# Interface mutations in a minibinder against a BolA family regulator

The target was a BolA family transcriptional regulator from Alphaproteobacteria.

Target sequence: MSDKQAADRPVALAIETKLRQALHPTHLKIIDESGLHAGHAGARAGGESHFRVEIEAASFMGLSRVERQRRVHAVLASELAEPVHALSLSLTAPGERAPKP

Starting binder sequence: MDELDKYILSLDPDLTPEQIEFAKFYHENVAKSMERMGVSKKKQEEVLKELMPLIIKQAKNPDVDMFDLMDRMMRLLQ

Predicted complex (target, then binder):
Amino acid sequence: MSDKQAADRPVALAIETKLRQALHPTHLKIIDESGLHAGHAGARAGGESHFRVEIEAASFMGLSRVERQRRVHAVLASELAEPVHALSLSLTAPGERAPKP
Amino acid sequence: MDELDKYILSLDPDLTPEQIEFAKFYHENVAKSMERMGVSKKKQEEVLKELMPLIIKQAKNPDVDMFDLMDRMMRLLQ
Repeated sequence: MSDKQAADRPVALAIETKLRQALHPTHLKIIDESGLHAGHAGARAGGESHFRVEIEAASFMGLSRVERQRRVHAVLASELAEPVHALSLSLTAPGERAPKP
Repeated sequence: MDELDKYILSLDPDLTPEQIEFAKFYHENVAKSMERMGVSKKKQEEVLKELMPLIIKQAKNPDVDMFDLMDRMMRLLQ
């Protein structure tokens, strides 16, 4: 079971690797939503068409929501150039998940 | 206020400045995607006008979901 991640999920691994190297996140969660909607066998061969990504990174401090989106799109330019790949993004700086004052 | 701002506001006059900025960002991103595919500028403009209501919907959502937007773009480009 532990060996299925790298060989079976190359797009997810690439996304994770690039985001960790570029953003050094304090929290990173990548969910292949293709399997959740169509069962684990996926809507496409091999799945990996729809990812939900949560990132918390100190490098987002002081950046607007648009600037954060720009940063992530730049890091993942190759993956986002694929016409069938899509991302759902939640991009926060440390402390932003706390309740409002 | 430029022509794109006016167009966006004509579709939803209640947008905040931040939501307009988001809409313009995704307008730019979709245009860049079509440019990389070799889509003519005329076709890009047609597709972007068709996509703008969905882009505005995404601009009001703090989380971004590209599935519906990309699917619609690809259908319009066929």

All structures and binding effects were predicted from modelled interfaces, and none was measured.

## Binder helix 2 and the target's helical face

F25D gave a far worse predicted binder than the starting sequence. In binder helix 2, F25 had rested against target V66, Q69, R70 and H73, whereas the mutant could not be placed reliably. A short, charged aspartate probably could not replace the ring's broad nonpolar surface. The starting sequence remained the template, the running best on which each design was built and judged.

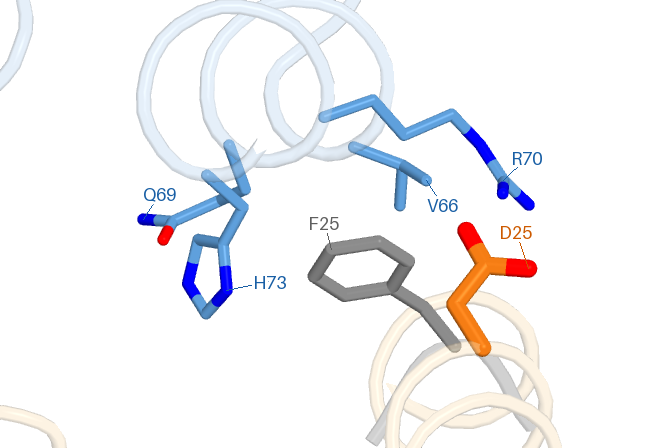
F25D overlaid on the template pose beside target V66, Q69, R70 and H73 (old side chain gray, new orange, target residues blue). Dashes in these pictures mark polar contacts in a single prediction; only those that persist from model to model count as bonds in the text.

D2S+N29V amounted to a predicted improvement and became the template. Loop position 2 made no lasting contact in either form. In helix 2, V29 replaced a hydrogen bond to target H73 with packing, making it the likelier contributor, although it was not tested alone. Binder Y26 now hydrogen-bonded to H73 and binder M70 met target H85, while binder E28 lost its salt bridge to target R70.

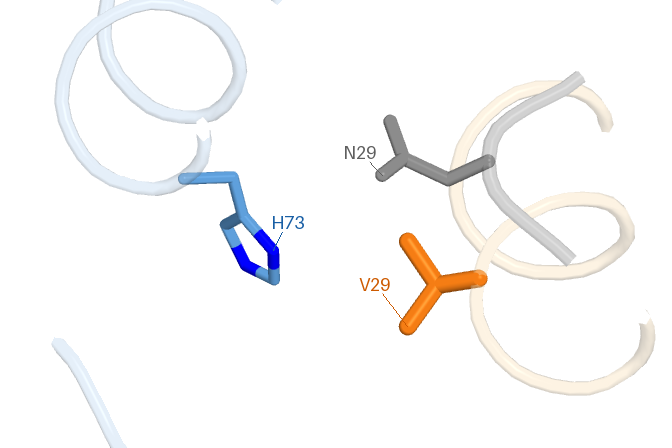
N29V beside target H73.

## Contacts around target R65, R70 and S88

Introduced into this template, Q58D+D65T was a setback for predicted binding. Helix 3 position 58 gained a backbone hydrogen bond to target R65, and loop position 65 exchanged its hydrogen bond to target S88 for backbone bonds to S88 and L89. However, binder M66 and F67 lost packing against target L87 and H50, respectively, which may have outweighed the new bonds.

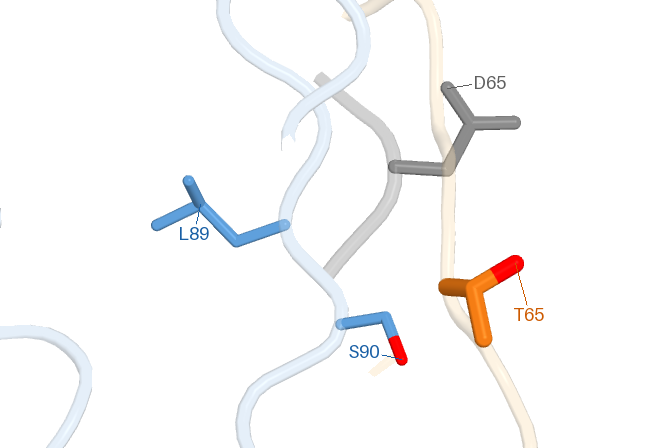
D65T near target L89 and S90, with the template overlaid on the new pose.

The consequence of A59Y was weakened predicted binding. The backbone of A59, in helix 3, had hydrogen-bonded to target R65, which tyrosine only grazed, and binder Y26 lost its bond to target H73. The bulky ring possibly hindered the backbone's approach.

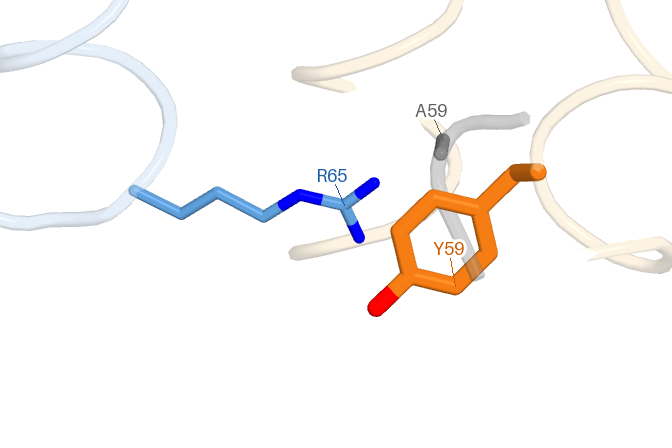
A59Y beside target R65.

E21W+D65S was a large loss for predicted binding. E21 in helix 2 had formed a salt bridge with target R70, and D65 a hydrogen bond with target S88. With both carboxylates removed, no dependable binding geometry emerged, and the two effects could not be separated.

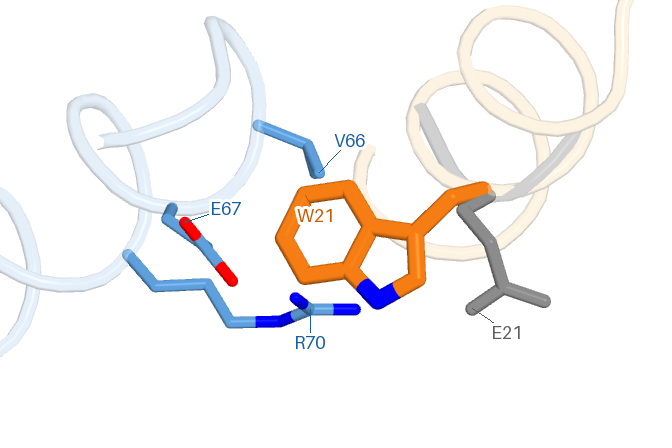
E21W overlaid on the template pose near target V66, E67 and R70.

## Binder helix 4 and the glutamates of helix 2

M74D was predicted to enhance affinity and was carried forward. In helix 4, aspartate kept methionine's packing against target A41 and added a hydrogen bond to target H85, a plausible partner for a carboxylate. The gain came despite lost binder contacts from Y26, N61 and M66 to target H73, R65 and L87, respectively.

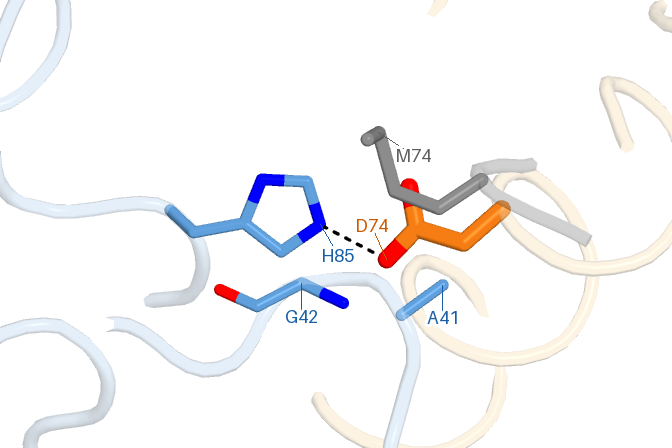
M74D beside target A41, G42 and H85.

E18M+E21F yielded a much poorer predicted binder, with no trustworthy placement. In helix 2, E18 had formed a salt bridge with target R65 and a hydrogen bond to the target V66 backbone, while E21 had paired with target R70. Neither hydrophobic replacement could offer those arginines a complementary charge.

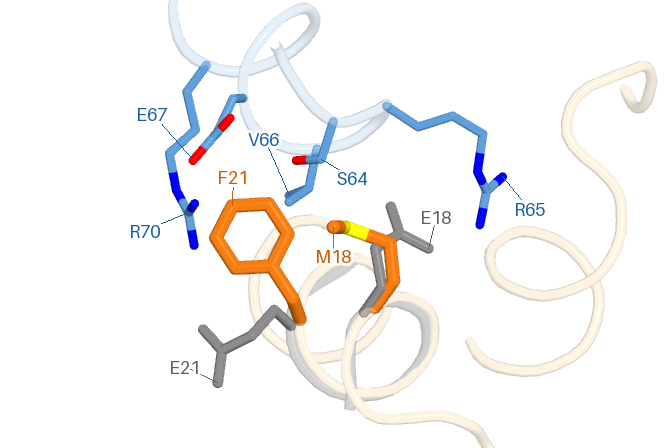
E18M+E21F overlaid on the template pose near target S64, R65, V66, E67 and R70.

E18F+M70T amounted to a severe predicted setback and likewise left the complex unresolved. Phenylalanine removed the carboxylate facing target R65, while threonine shortened a helix 4 side chain that had lain against target H85 and A86. Both patches may have suffered.

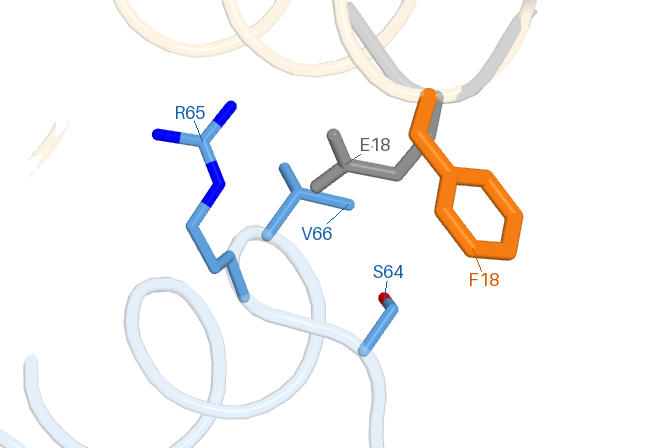
E18F overlaid on the template pose near target S64, R65 and V66.

## The target's strands and R65

In this binder, D65L+F67I set predicted binding back. Position 65 only brushed target S88 before and after. In helix 4, isoleucine retained much of the F67 packing and added a backbone hydrogen bond to S88, but lost target F51 and L87. The smaller, branched side chain may have filled this site less completely.

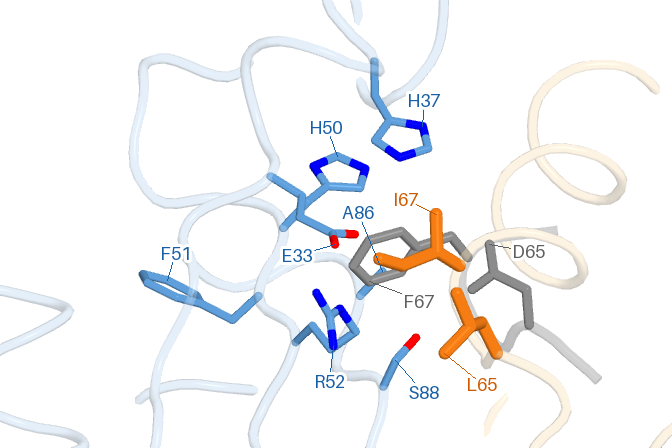
D65L+F67I with target E33, H37, H50, F51, R52, A86 and S88.

Q58Y+A59W resulted in weaker modelled binding. Neither aromatic residue in helix 3 engaged the target consistently, so the marginal Q58 contact and the A59 backbone hydrogen bond, both with target R65, disappeared. As with A59Y, added bulk brought no new packing.

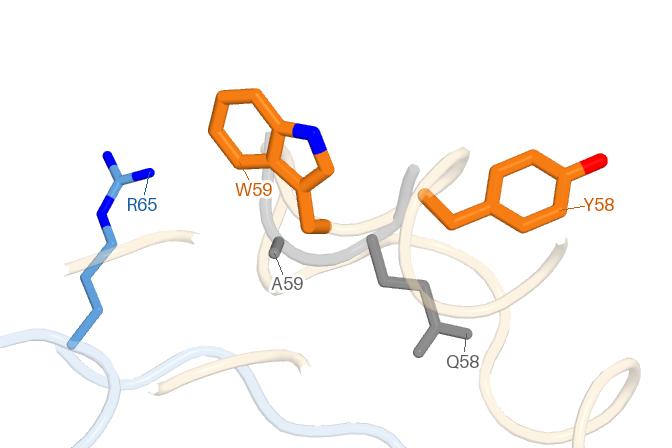
Q58Y+A59W beside target R65.

F67Q+M70Q was a loss for predicted binding. F67 had nestled among target E33, H37, H50, F51, A86, L87 and S88, but Q67 merely skimmed target E33, L36 and H37. Position 70 kept target A86 and lost H85. The polar amides apparently replaced this hydrophobic pair poorly, despite new contacts elsewhere with target R65, L80 and H85.

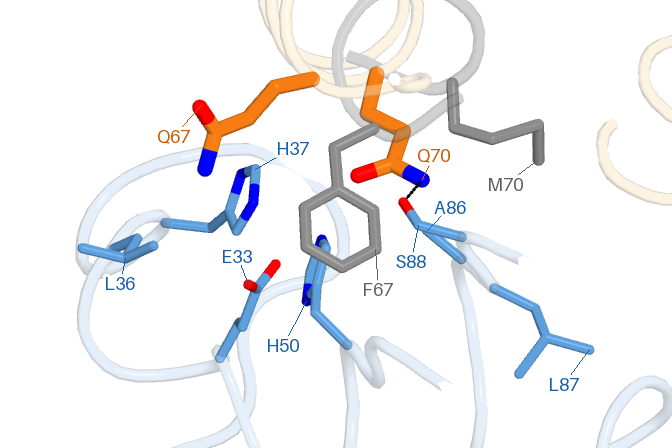
F67Q+M70Q with target E33, L36, H37, H50, A86, L87 and S88.

## Contacts around target H85 and V66

Y26Q+D74K was computed to be roughly affinity-neutral and was not retained. Helix 2 position 26 lost its hydrogen bond and packing with target Q69, while K74 left target A41 and packed against H85 without a hydrogen bond. Rearrangements may have compensated: binder E28 replaced E21 opposite target R70, and binder D71 switched its hydrogen bond from target H40 to H50.

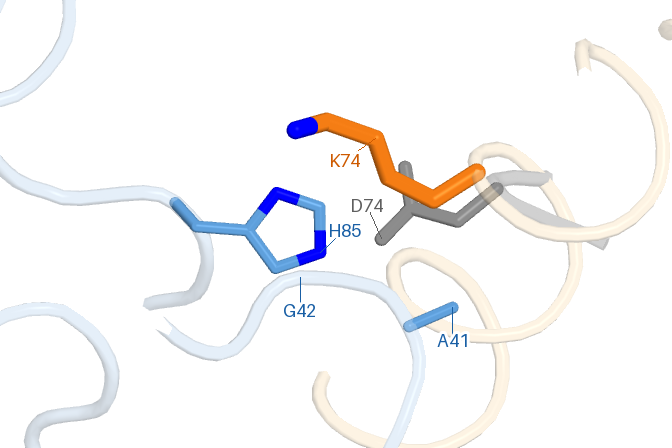
D74K beside target A41, G42 and H85.

E18D produced essentially no change in predicted binding, and the template kept E18. The shorter aspartate lost the salt bridge to target R65 and the bond to the target V66 backbone, while binder N61 gained a backbone hydrogen bond to R65. The lost bonds thus seemed dispensable, at least with the charge preserved.

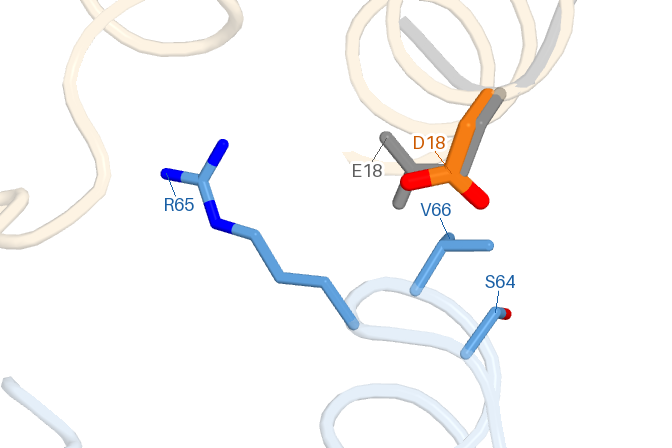
E18D beside target S64, R65 and V66.

E18M+F67A represented a major predicted setback. M18 lost the polar bonds to target R65 and V66, and A67 retained only a glancing contact with target H37. Removing the ring probably left its site unfilled, although the lost charge could also have contributed.

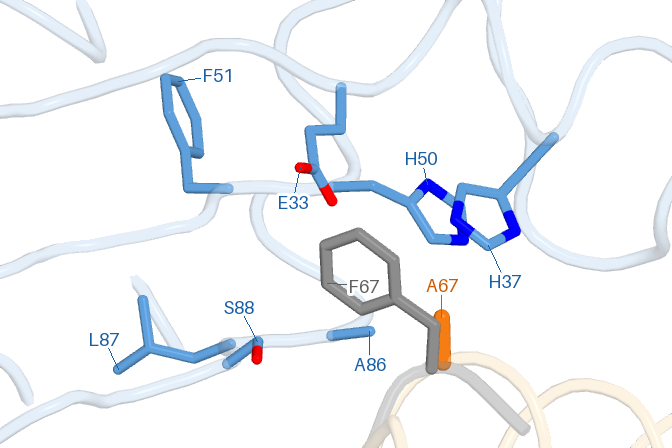
F67A with target E33, H37, H50, F51, A86, L87 and S88.

Introduced into the template, E18W+D74T sharply impaired predicted binding. W18 lay against target R65 in place of the salt bridge, and T74 kept a hydrogen bond to target H85 but lost A41. New hydrogen bonds from binder M70 and D71 to target H85 and H50 did not compensate. The result again suggested, without isolating it, a cost for hydrophobic residues at position 18.

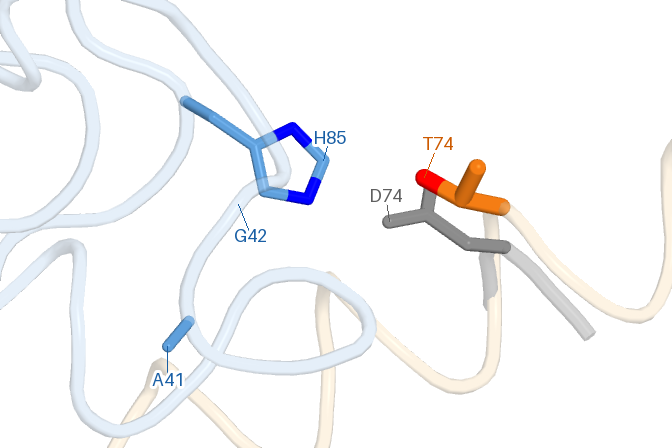
D74T beside target A41, G42 and H85.

## The start of binder helix 4 and its surroundings

The consequence of M66K+Q78L was weakened predicted binding. Both positions stayed peripheral, with 66 near target S88 and terminal 78 near target A41. Binder P62 gained packing against target R65, and binder D71 moved its hydrogen bond from target H40 to H37. These shifts did not clearly explain the decline.

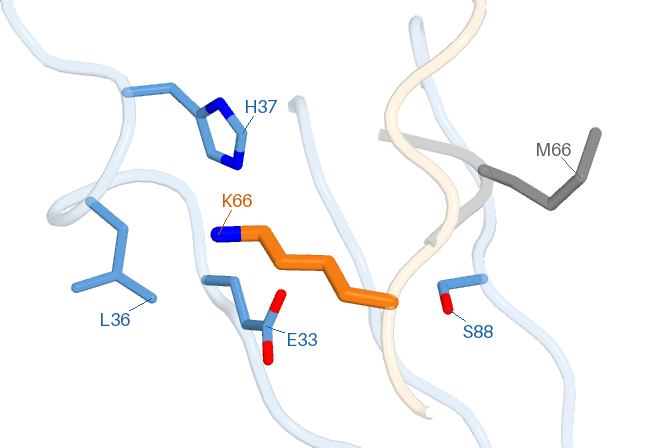
M66K near target E33, L36, H37 and S88, with the template overlaid on the new pose.

F22L+M66E was a gain for predicted binding and became the template. In helix 2, L22 still packed against target R65 and V66, but both it and binder Y26 lost contact with target Q69. Unlike the loosely engaged methionine, E66 hydrogen-bonded to Q69 and the target L89 backbone and packed against target S88. Binder P62 and D65 also engaged target R65 and S88, respectively. The smaller leucine may have opened Q69 to the glutamate, although neither mutation was tested alone.

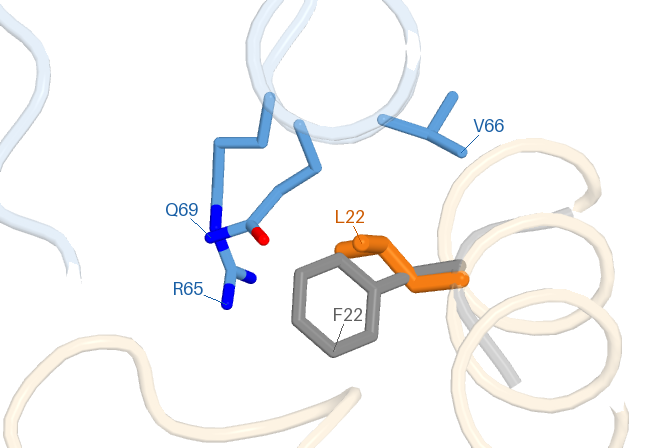
F22L beside target R65, V66 and Q69.

E18D+P62E was predicted to reduce affinity. E18 had no persistent contact in this template, whereas D18 formed a salt bridge with target R65. Loop position 62 traded packing against R65 for a backbone hydrogen bond. Despite added contacts with target Q69 and L87, binder L22 lost R65, and binder D65 lost its bonds to target R52 and S88. Removing proline possibly loosened the loop.

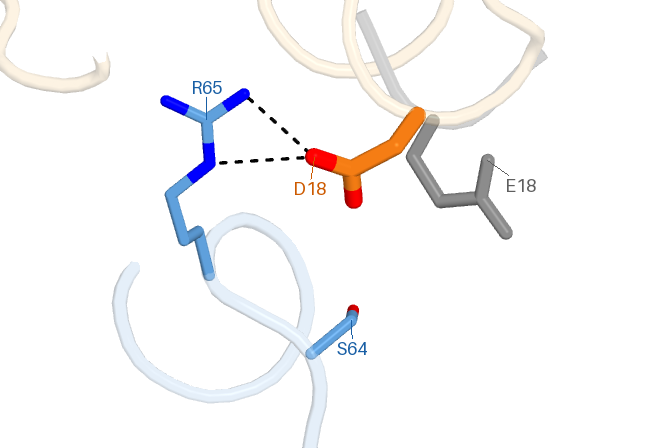
E18D beside target S64 and R65.

E66D+Q78E gave a worse predicted binder. D66 lost the hydrogen bonds to target Q69 and L89 and only grazed L87 and S88, while position 78 gave up a faint contact with target G39. Aspartate, one methylene shorter, probably lacked the necessary reach, although an effect of Q78E could not be excluded.

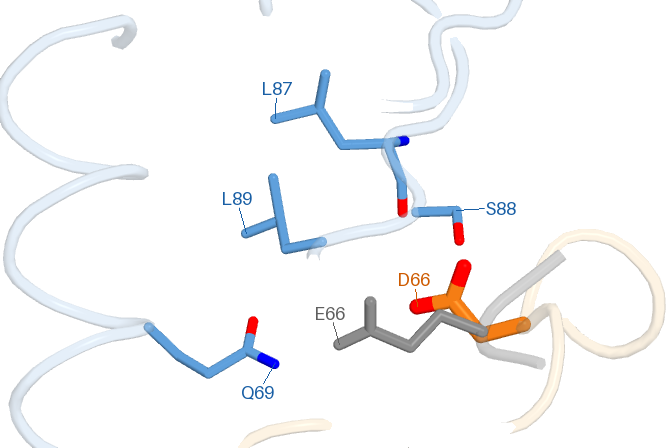
E66D with target Q69, L87, S88 and L89.

## The whole interface

The best design carried D2S+F22L+N29V+M66E+D74 in place of the starting residues at those positions. Its interface was modelled with confidence, and it was predicted to bind far better than the starting binder.

Final binder sequence: MSELDKYILSLDPDLTPEQIELAKFYHEVVAKSMERMGVSKKKQEEVLKELMPLIIKQAKNPDVDEFDLMDRMDRLLQ

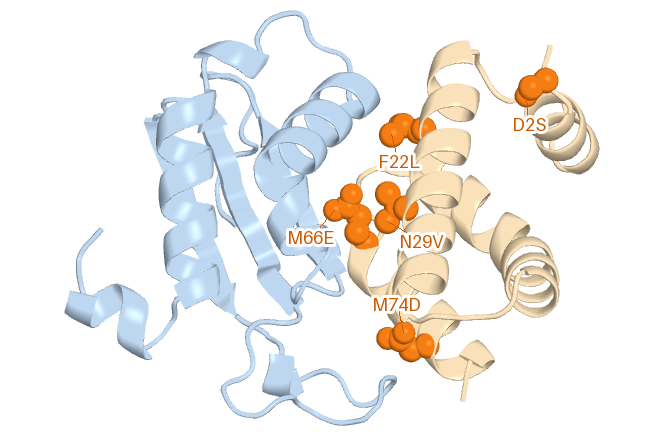
The final complex, with the target pale blue, the binder pale orange and the mutated side chains as orange spheres.

The predictions favored two aromatic anchors on the binder: F25 against target V66, Q69, R70 and H73, and F67 against the target strands around H50 and A86–S88. Aliphatic residues flanked them, with binder L22 on target R65 and V66, V29 on target H73, and M70 on target A86.

Around this core, the favored binder residues were acidic: E21 for target R70, D65 for target R52 and S88, the long E66 for target Q69 and the L89 backbone, D71 for target H37, and D74 for target H85. Position 74 also tolerated lysine alongside Y26Q. Compact A59 and rigid P62 suited the approach to target R65.

The predictions disfavored aspartate at binder position 25 and bulky aromatics at 59. On the weaker evidence of paired mutations, they also argued against hydrophobic residues at 18 or 21, smaller or polar residues at 67 and 70, and lysine or aspartate at 66.